The target is a DUF4440 domain-containing protein from Actinomycetes.

Target sequence: MFEEIQEKYREAFNSGDVDALLDNYAQHGLTVVEPGVALSRSDDLREAMVTYFAEAKPRTDYEFVHTYVAGDVALVVTEWSLEEQGPDGGRETQRGRATDVLVREQDGKWRFAVDNRFGSR

Starting nanobody, numbered sequentially along the chain: EVQLVESGGGLVQAGGSLRLSCAASGFDISKYIMGWYRQAPGKQRVVVASITPSDSAGYPDSVKGRFTISRDNAKNTVYLQMNSLKPEDTAVYYCAKIKFSFLSTPHWGQGTQVTVSS

Predicted structure:
Amino acid sequence: MFEEIQEKYREAFNSGDVDALLDNYAQHGLTVVEPGVALSRSDDLREAMVTYFAEAKPRTDYEFVHTYVAGDVALVVTEWSLEEQGPDGGRETQRGRATDVLVREQDGKWRFAVDNRFGSR
Amino acid sequence: EVQLVESGGGLVQAGGSLRLSCAASGFDISKYIMGWYRQAPGKQRVVVASITPSDSAGYPDSVKGRFTISRDNAKNTVYLQMNSLKPEDTAVYYCAKIKFSFLSTPHWGQGTQVTVSS
Repeated sequence: MFEEIQEKYREAFNSGDVDALLDNYAQHGLTVVEPGVALSRSDDLREAMVTYFAEAKPRTDYEFVHTYVAGDVALVVTEWSLEEQGPDGGRETQRGRATDVLVREQDGKWRFAVDNRFGSR
Repeated sequence: EVQLVESGGGLVQAGGSLRLSCAASGFDISKYIMGWYRQAPGKQRVVVASITPSDSAGYPDSVKGRFTISRDNAKNTVYLQMNSLKPEDTAVYYCAKIKFSFLSTPHWGQGTQVTVSS
């Protein structure tokens, strides 16, 4: 169930397809960019992603740890890796654990309400 | 060259107010997420305010309602109004361009000391 949604996210992310990536977010969905700092899909997220993909050329992978479903709300825990290109052109990988909140919207699709790659940080 | 220069720190009694300023040069603050962080001795540097290009502001619960971030794009300057200060707000406060990428080196200013006496 959530594996398919996460695979769609991974494919969009790794192809740099920002509009396909944004379709995985609920209308007012957030992504956490630093602990305590978020961007909203409805406001700043698209332009931030366009810039990020152009500059860092990121790639991501992940594996599921836990999935908790309560009606139309889910908490999904994954372990992720993120490879980025730095200013000198070298690529480095960081790893972490995400705690994501998904909601089932009226079209029946599960979308990110909160995309939190920092976990409990 | 990207530079961030904080000012306005000092000693203030509990319950008092301070306004911090961050003069930025070398980039246009209106196009980036700008933030204020603080670091108390022995603690990690943590965000206390952020502001997005669309003027959306964010605060942790510990300062919400007491701190207000703002910016003047014409002066390329970011502000932090700190009201109802508590001894636990004592820290060095840093202005930053908040990064989306983990490989981008954040540009920090030198910081400004805020000391809140009881």

All structures and effects described here are computed predictions, plausible but not verified by measurement.

The first design mutates Lys99 to Tyr and Phe100 to Ala in the binder's CDR3. Lys99 only grazes target Val33 and Glu34, whereas Phe100 nestles among target Val33, Leu39, Ala48, Met49 and Tyr52. The pair is predicted to impair binding severely, and no reliable bound arrangement emerges. Removing a large side chain from a hydrophobic pocket is the likely cause, although neither mutation is tested alone.

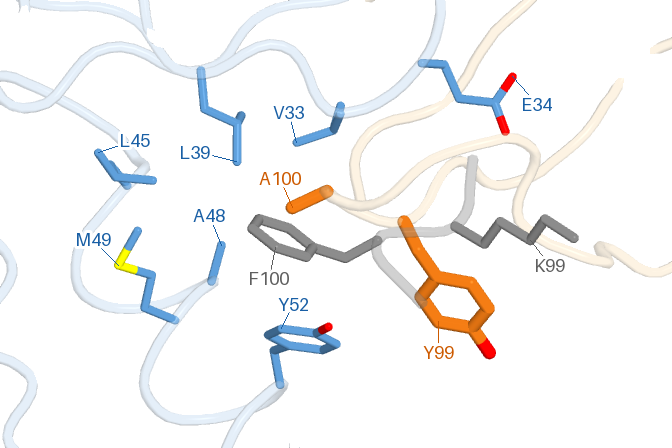
Lys99 to Tyr and Phe100 to Ala, overlaid on the earlier pose near target Val33, Met49 and Tyr52, with old side chains gray, new ones orange and target residues blue. These views use one predicted model apiece and draw its polar contacts as dashes; a bond that most other predictions lack is treated as absent in the text.

Again from the starting design, Ile33 to Gln in CDR1 and Pro53 to Asn in CDR2 replace residues that rest on target Leu39 and Asp44, respectively. These mutations are predicted to be very harmful. The binder cannot be placed with confidence, perhaps because it gives up both a nonpolar contact and the loop stiffness that proline provides.

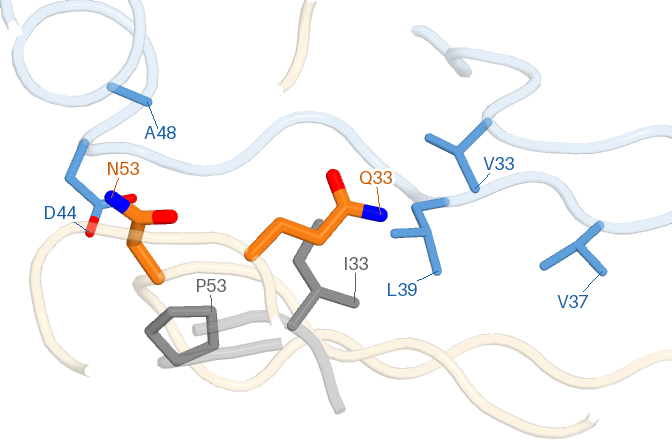
Ile33 to Gln and Pro53 to Asn, with target Val37, Leu39 and Asp44.

The next design combines Lys99 to Met and Ser101 to Ile in CDR3. Lys99 is peripheral, while Ser101 lies against target Tyr52 and hydrogen-bonds to Glu84. The combination is predicted to impair binding greatly, so the starting design stays in place. No dependable complex is obtained, leaving no contacts to explain the loss.

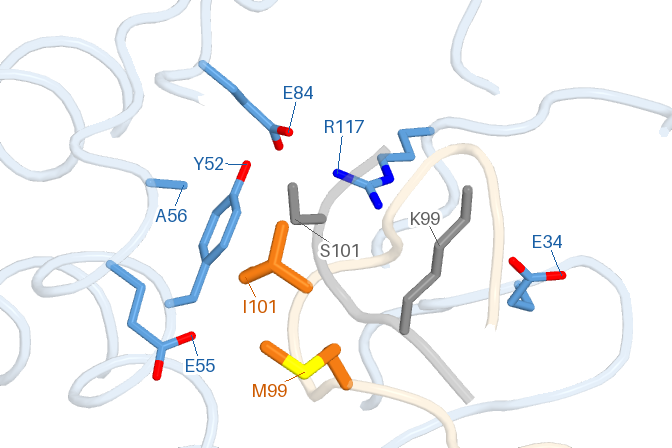
Lys99 to Met and Ser101 to Ile, overlaid on the earlier pose near target Glu34, Tyr52 and Glu84.

Lys99 to His and Ser104 to Ala alter two CDR3 residues, one brushing target Val33 and Glu34 and the other without a lasting contact. Together they are predicted to improve binding, and this becomes the best design so far. His99 only skims target Val33, and Ala104 has no stable partner, but binder Tyr37 now meets target Glu34 and binder Ile98 reaches target Val33. The benefit may therefore be indirect, arising from how the loop settles.

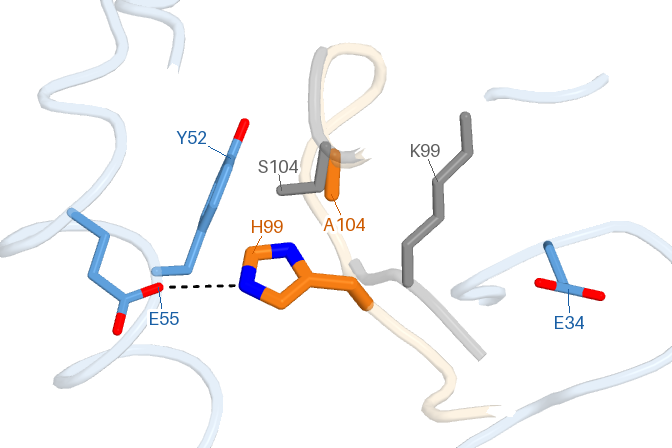
Lys99 to His and Ser104 to Ala, with target Glu34, Tyr52 and Glu55.

With His99 and Ala104 carried forward, a design mutates Ser54 to Met in CDR2 and Ile98 to Tyr in CDR3. Ser54 hydrogen-bonds to target Asp44 through both backbone and side chain, and Ile98 sits against target Val33, Glu34 and Val37. The change is predicted to be highly harmful, and the binder finds no convincing pose. Methionine cannot replace the serine hydroxyl, and tyrosine may be too bulky for its site; either could be responsible.

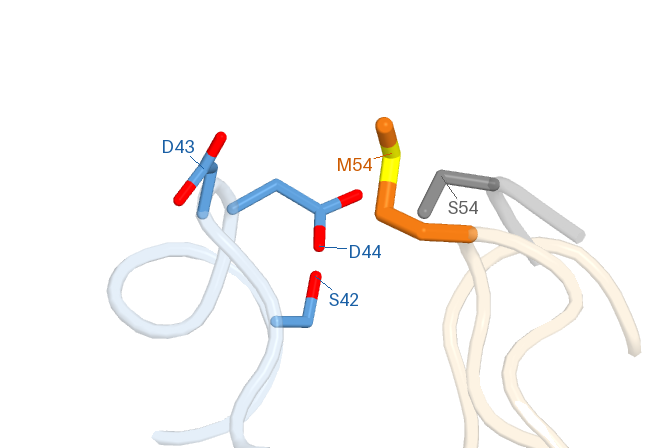
Ser54 to Met, with target Ser42, Asp43 and Asp44.

Ser101 to Leu and Phe102 to Lys change neighbors in CDR3. Both original residues hydrogen-bond to target Glu84, and Phe102 also covers target Trp80, Leu82, Gln94, Arg117 and Phe118. This pair is predicted to impair binding. Leu101 gains contacts with target Phe13 and Arg117, but Lys102 hardly reaches Glu84 and Arg117. A positive charge probably suits this partly hydrophobic patch poorly, particularly beside an arginine.

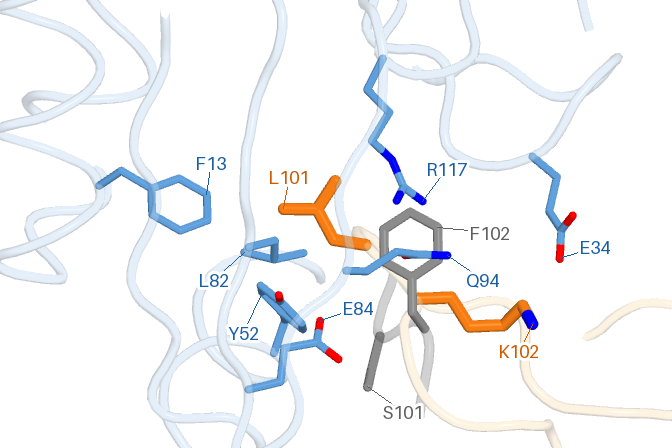
Ser101 to Leu and Phe102 to Lys, with target Phe13, Tyr52, Glu84 and Arg117.

Another design pairs Thr52 to Ile in CDR2 with Leu103 to Tyr in CDR3. Thr52 hydrogen-bonds to target Asp44, while Leu103 bonds through its backbone to target Glu84 and lies along Gln85, Gly86 and Glu92. The mutations are predicted to be strongly harmful. Ile52 touches target Leu39, Asp44 and Leu45 without a hydrogen bond, and Tyr103 merely grazes Glu84. The binder shifts, plausibly because two polar anchors are lost at once.

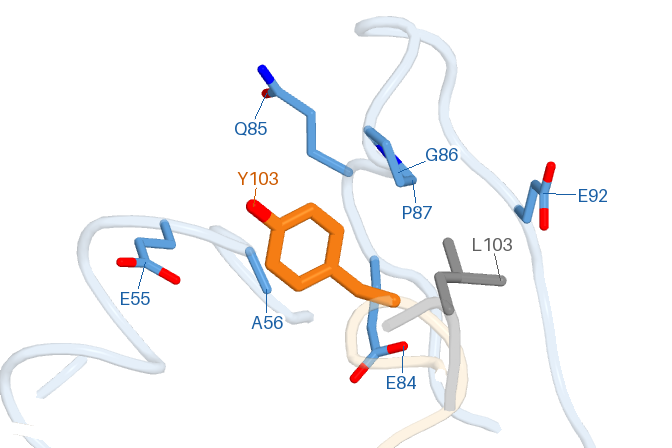
Leu103 to Tyr, with target Glu84, Gly86 and Glu92.

Ser56 to Tyr changes a CDR2 residue in faint contact with target Asp44, and Ser101 to Met changes the CDR3 partner of target Tyr52 and Glu84. The result is predicted to impair binding markedly. Tyr56 finds no lasting partner, while Met101 extends to target Phe13, Leu82 and Arg117. Binder Val47, Ile98 and Phe100 each lose a contact, suggesting that the added bulk is accommodated here at the expense of packing elsewhere.

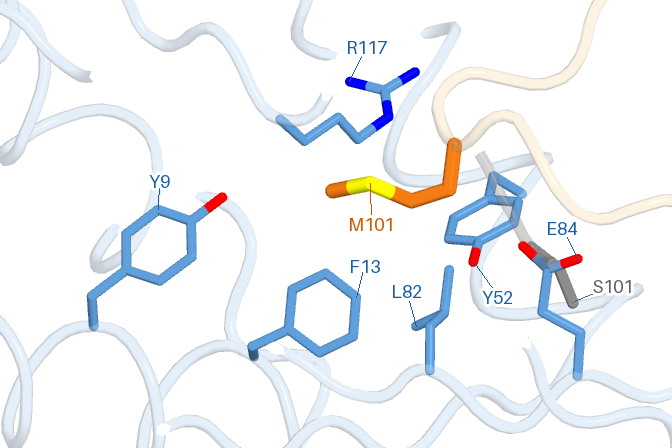
Ser101 to Met near target Phe13, Tyr52 and Leu82, with the old binder overlaid on the new pose.

Ser56 to Thr and Ile98 to Val respectively add a carbon near target Asp44 and remove one from the side chain lying on target Val33, Glu34 and Val37. They are predicted to be very harmful. Thr56 brushes target Leu39 and Ser40, Val98 loses steady contact, and the binder moves, separating its Val47 and Ser50 from target Gly36 and Val37. The full shape of isoleucine may be needed to seat the binder on this stretch.

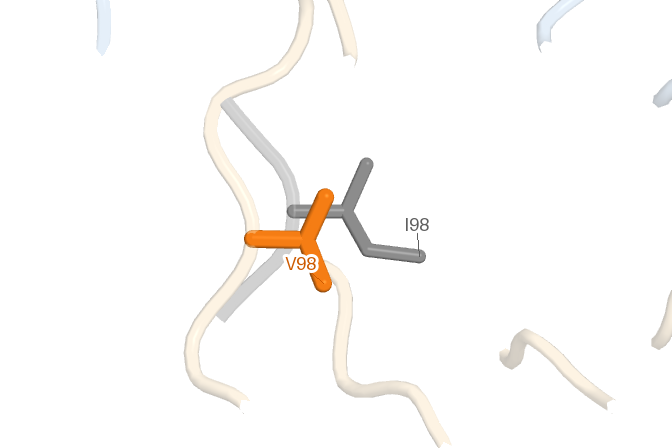
Ile98 to Val, with the old binder overlaid on the new pose and no target residue close enough to draw.

In CDR3, Phe100 to Trp enlarges the residue in the target pocket around Val33, Met49 and Tyr52, and Leu103 to Tyr replaces a backbone partner of target Glu84. This combination is predicted to impair binding severely. Trp100 stays in the pocket but loses target Leu39 and Ala48, and Tyr103 trades the Glu84 bond for one to target Glu92. Binder Ile98 also leaves target Val33 and Glu34, so the larger rings may distort the loop's fit.

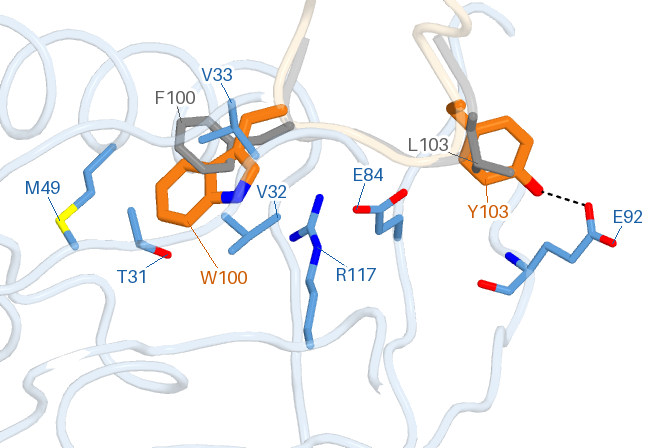
Phe100 to Trp and Leu103 to Tyr, with target Val33, Met49, Glu84 and Glu92.

The following design mutates Ile98 to Leu, facing target Val33, Glu34 and Val37, and Ser101 to Phe, facing target Tyr52 and Glu84. These CDR3 mutations are predicted to be highly harmful. Phe101 meets target Phe13 and Tyr52, but Leu98 holds no stable contact and the binder is displaced. Because valine at position 98 also disengages, side-chain shape seems to matter there beyond hydrophobicity, though both designs include a second mutation.

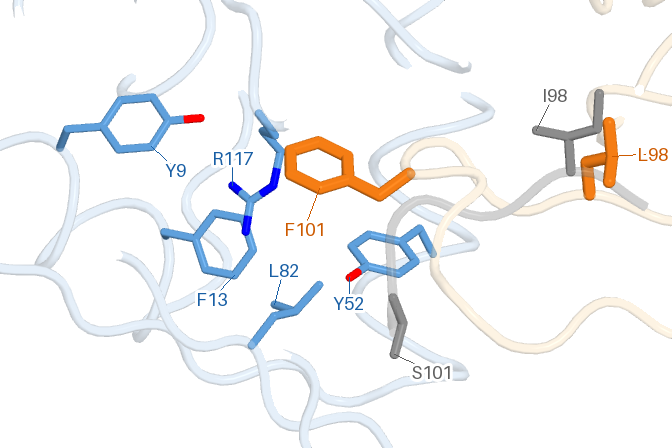
Ile98 to Leu and Ser101 to Phe near target Phe13 and Tyr52, with the old binder overlaid on the new pose.

Phe100 to Ala and Phe102 to Pro replace two CDR3 rings, one in the pocket by target Met49 and Tyr52 and the other across target Leu82, Gln94 and Phe118. The pair is predicted to impair binding greatly. Ala100 scarcely reaches target Val33, Pro102 retains only Arg117, and binder Leu103 loses its bond to target Glu84. Much hydrophobic packing probably disappears with little to replace it.

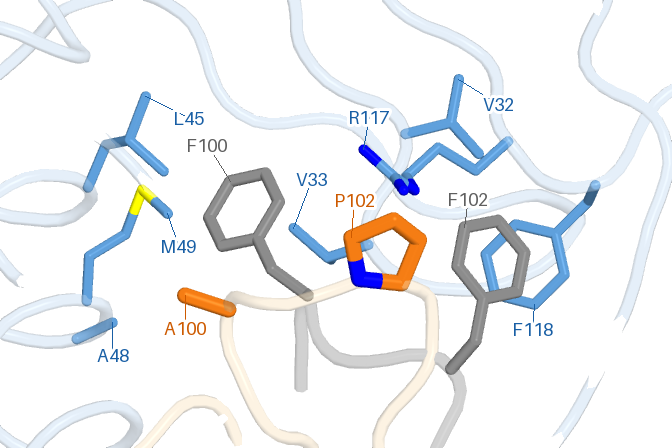
Phe100 to Ala and Phe102 to Pro near target Val33, Met49 and Arg117, with the old binder overlaid on the new pose.

Tyr32 to Arg in CDR1 and Gly58 to Gln in CDR2 alter positions with no persistent target contact. The mutations are predicted to be helpful, and both join His99 and Ala104 in the best design so far. Arg32 forms a salt bridge with target Glu55, and Gln58 hydrogen-bonds to the backbone of target Ala38. Either or both may help by adding a polar contact without sacrificing an existing one.

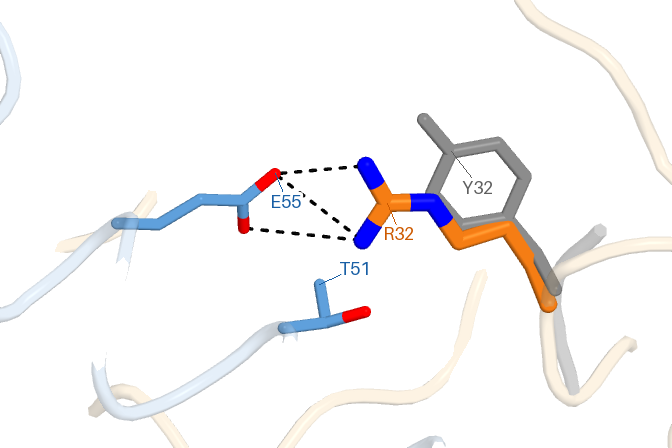
Tyr32 to Arg, with target Thr51 and Glu55.

On this new background, a design mutates His99 to Tyr and Phe100 to Met in CDR3. His99 lightly touches target Val33 and Arg117, and Phe100 fills the hydrophobic pocket. The change is predicted to be harmless but brings no clear gain and is not kept. Tyr99 remains peripheral, while Met100 preserves contact with target Val33, Met49 and Tyr52 and the backbone bond to Arg117. A flexible nonpolar chain can apparently stand in for the ring, which also points to Ala100 as the likelier problem in the first design.

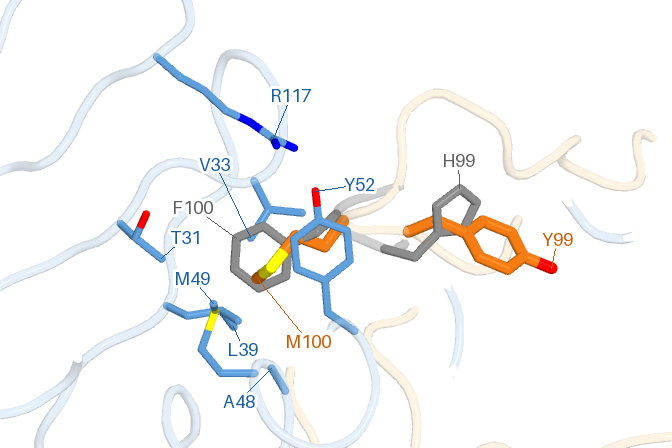
His99 to Tyr and Phe100 to Met, with target Val33, Met49, Tyr52 and Arg117.

Ser101 to Ile and Leu103 to Ser replace two CDR3 residues that hydrogen-bond to target Glu84; Leu103 also lies against target Gly86 and Glu92. Together they are predicted to be strongly harmful. Ile101 contacts only target Tyr52, Ser103 just brushes Glu84 and Gln94, and binder Tyr37 parts from target Glu34. The likely explanation is that both bonds and the leucine's packing are lost without compensation.

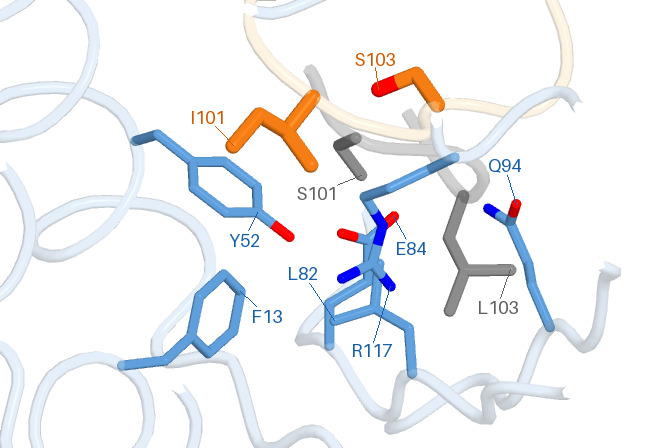
Ser101 to Ile and Leu103 to Ser near target Tyr52, Glu84 and Gln94, with the old binder overlaid on the new pose.

In CDR2, Thr52 to Asn and Ser54 to Lys replace the two hydroxyl-bearing residues that hydrogen-bond to target Asp44. This design is predicted to impair binding sharply. Asn52 makes only glancing contact with target Asp43 and Asp44, and Lys54 lies against Asp44 without a salt bridge. The aspartate appears to favor short, well-placed hydrogen-bond donors over a long side chain of opposite charge.

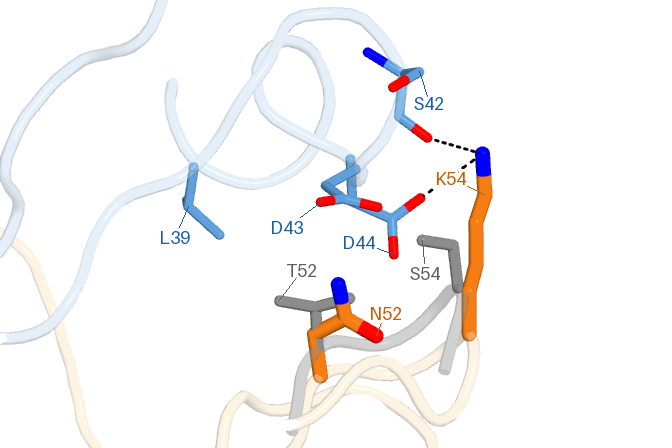
Thr52 to Asn and Ser54 to Lys, with target Leu39, Asp43 and Asp44.

Ser101 to Ile is next combined with Phe102 to Pro in CDR3. Ser101 touches target Tyr52, Phe102 spans the patch around target Leu82 and Phe118, and both bond to Glu84. The pair is predicted to improve binding and is kept. In a shifted pose, Ile101 fits among target Phe13, Tyr52, Leu82 and Arg117, while Pro102 rests on Phe118 and forms a backbone hydrogen bond to Gln94. Binder Lys97 gains a salt bridge with target Glu55, although binder Ile98 and Phe100 give up some contacts. Each mutation appears in poorer designs with other partners, so proline may reshape the loop in a way that lets isoleucine pack well.

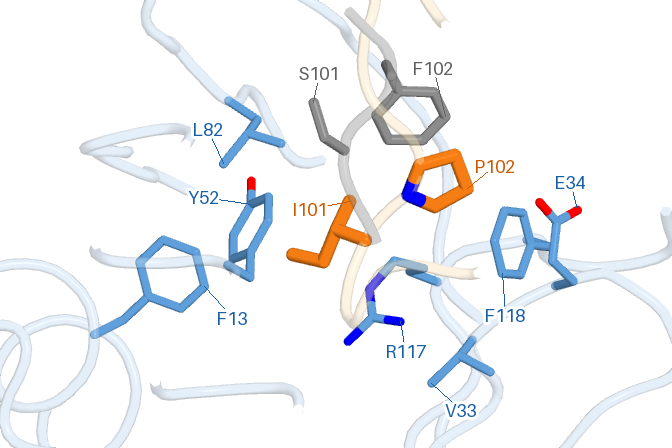
Ser101 to Ile and Phe102 to Pro, with target Phe13, Tyr52, Leu82 and Phe118.

This design is the best overall. It carries Tyr32 to Arg, Gly58 to Gln, Lys99 to His, Ser101 to Ile, Phe102 to Pro and Ser104 to Ala, which together are predicted to improve binding greatly over the start, with a confidently modelled interface.

Final sequence: EVQLVESGGGLVQAGGSLRLSCAASGFDISKRIMGWYRQAPGKQRVVVASITPSDSAQYPDSVKGRFTISRDNAKNTVYLQMNSLKPEDTAVYYCAKIHFIPLATPHWGQGTQVTVSS

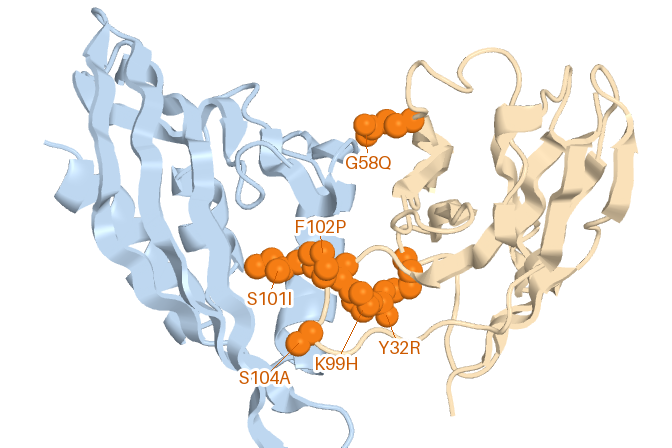
The whole final complex, with the target pale blue, the binder pale orange and the side chains that differ from the start as orange spheres.

Against this target, the predictions favor a hydrophobic CDR3 center surrounded by polar anchors. Binder position 100 suits phenylalanine, with methionine tolerated, in the pocket lined by target Met49 and Tyr52. Isoleucine is preferred at position 98, against target Val33, and binder Ile33 and Val47 add nonpolar packing on target Leu39 and Val37. Ile101 and Pro102 are favored as a pair, reaching target Phe13, Leu82 and Phe118; in that arrangement, binder Leu103 lies on target Tyr52 and the backbone of Ala104 takes over bonding to target Glu84.

Around this center, the predictions favor small hydroxyl side chains at binder positions 52 and 54 for target Asp44, positive charges at 32 and 97 for target Glu55, and hydrogen bonds from Tyr37 and Gln58 to target Glu34 and the Ala38 backbone. They disfavor designs with alanine or tryptophan at binder position 100, valine, leucine or tyrosine at 98, lysine at 102, tyrosine or serine at 103, or broken bonds to target Asp44. Because every mutation is tested with a partner, these preferences apply most firmly to the combinations examined.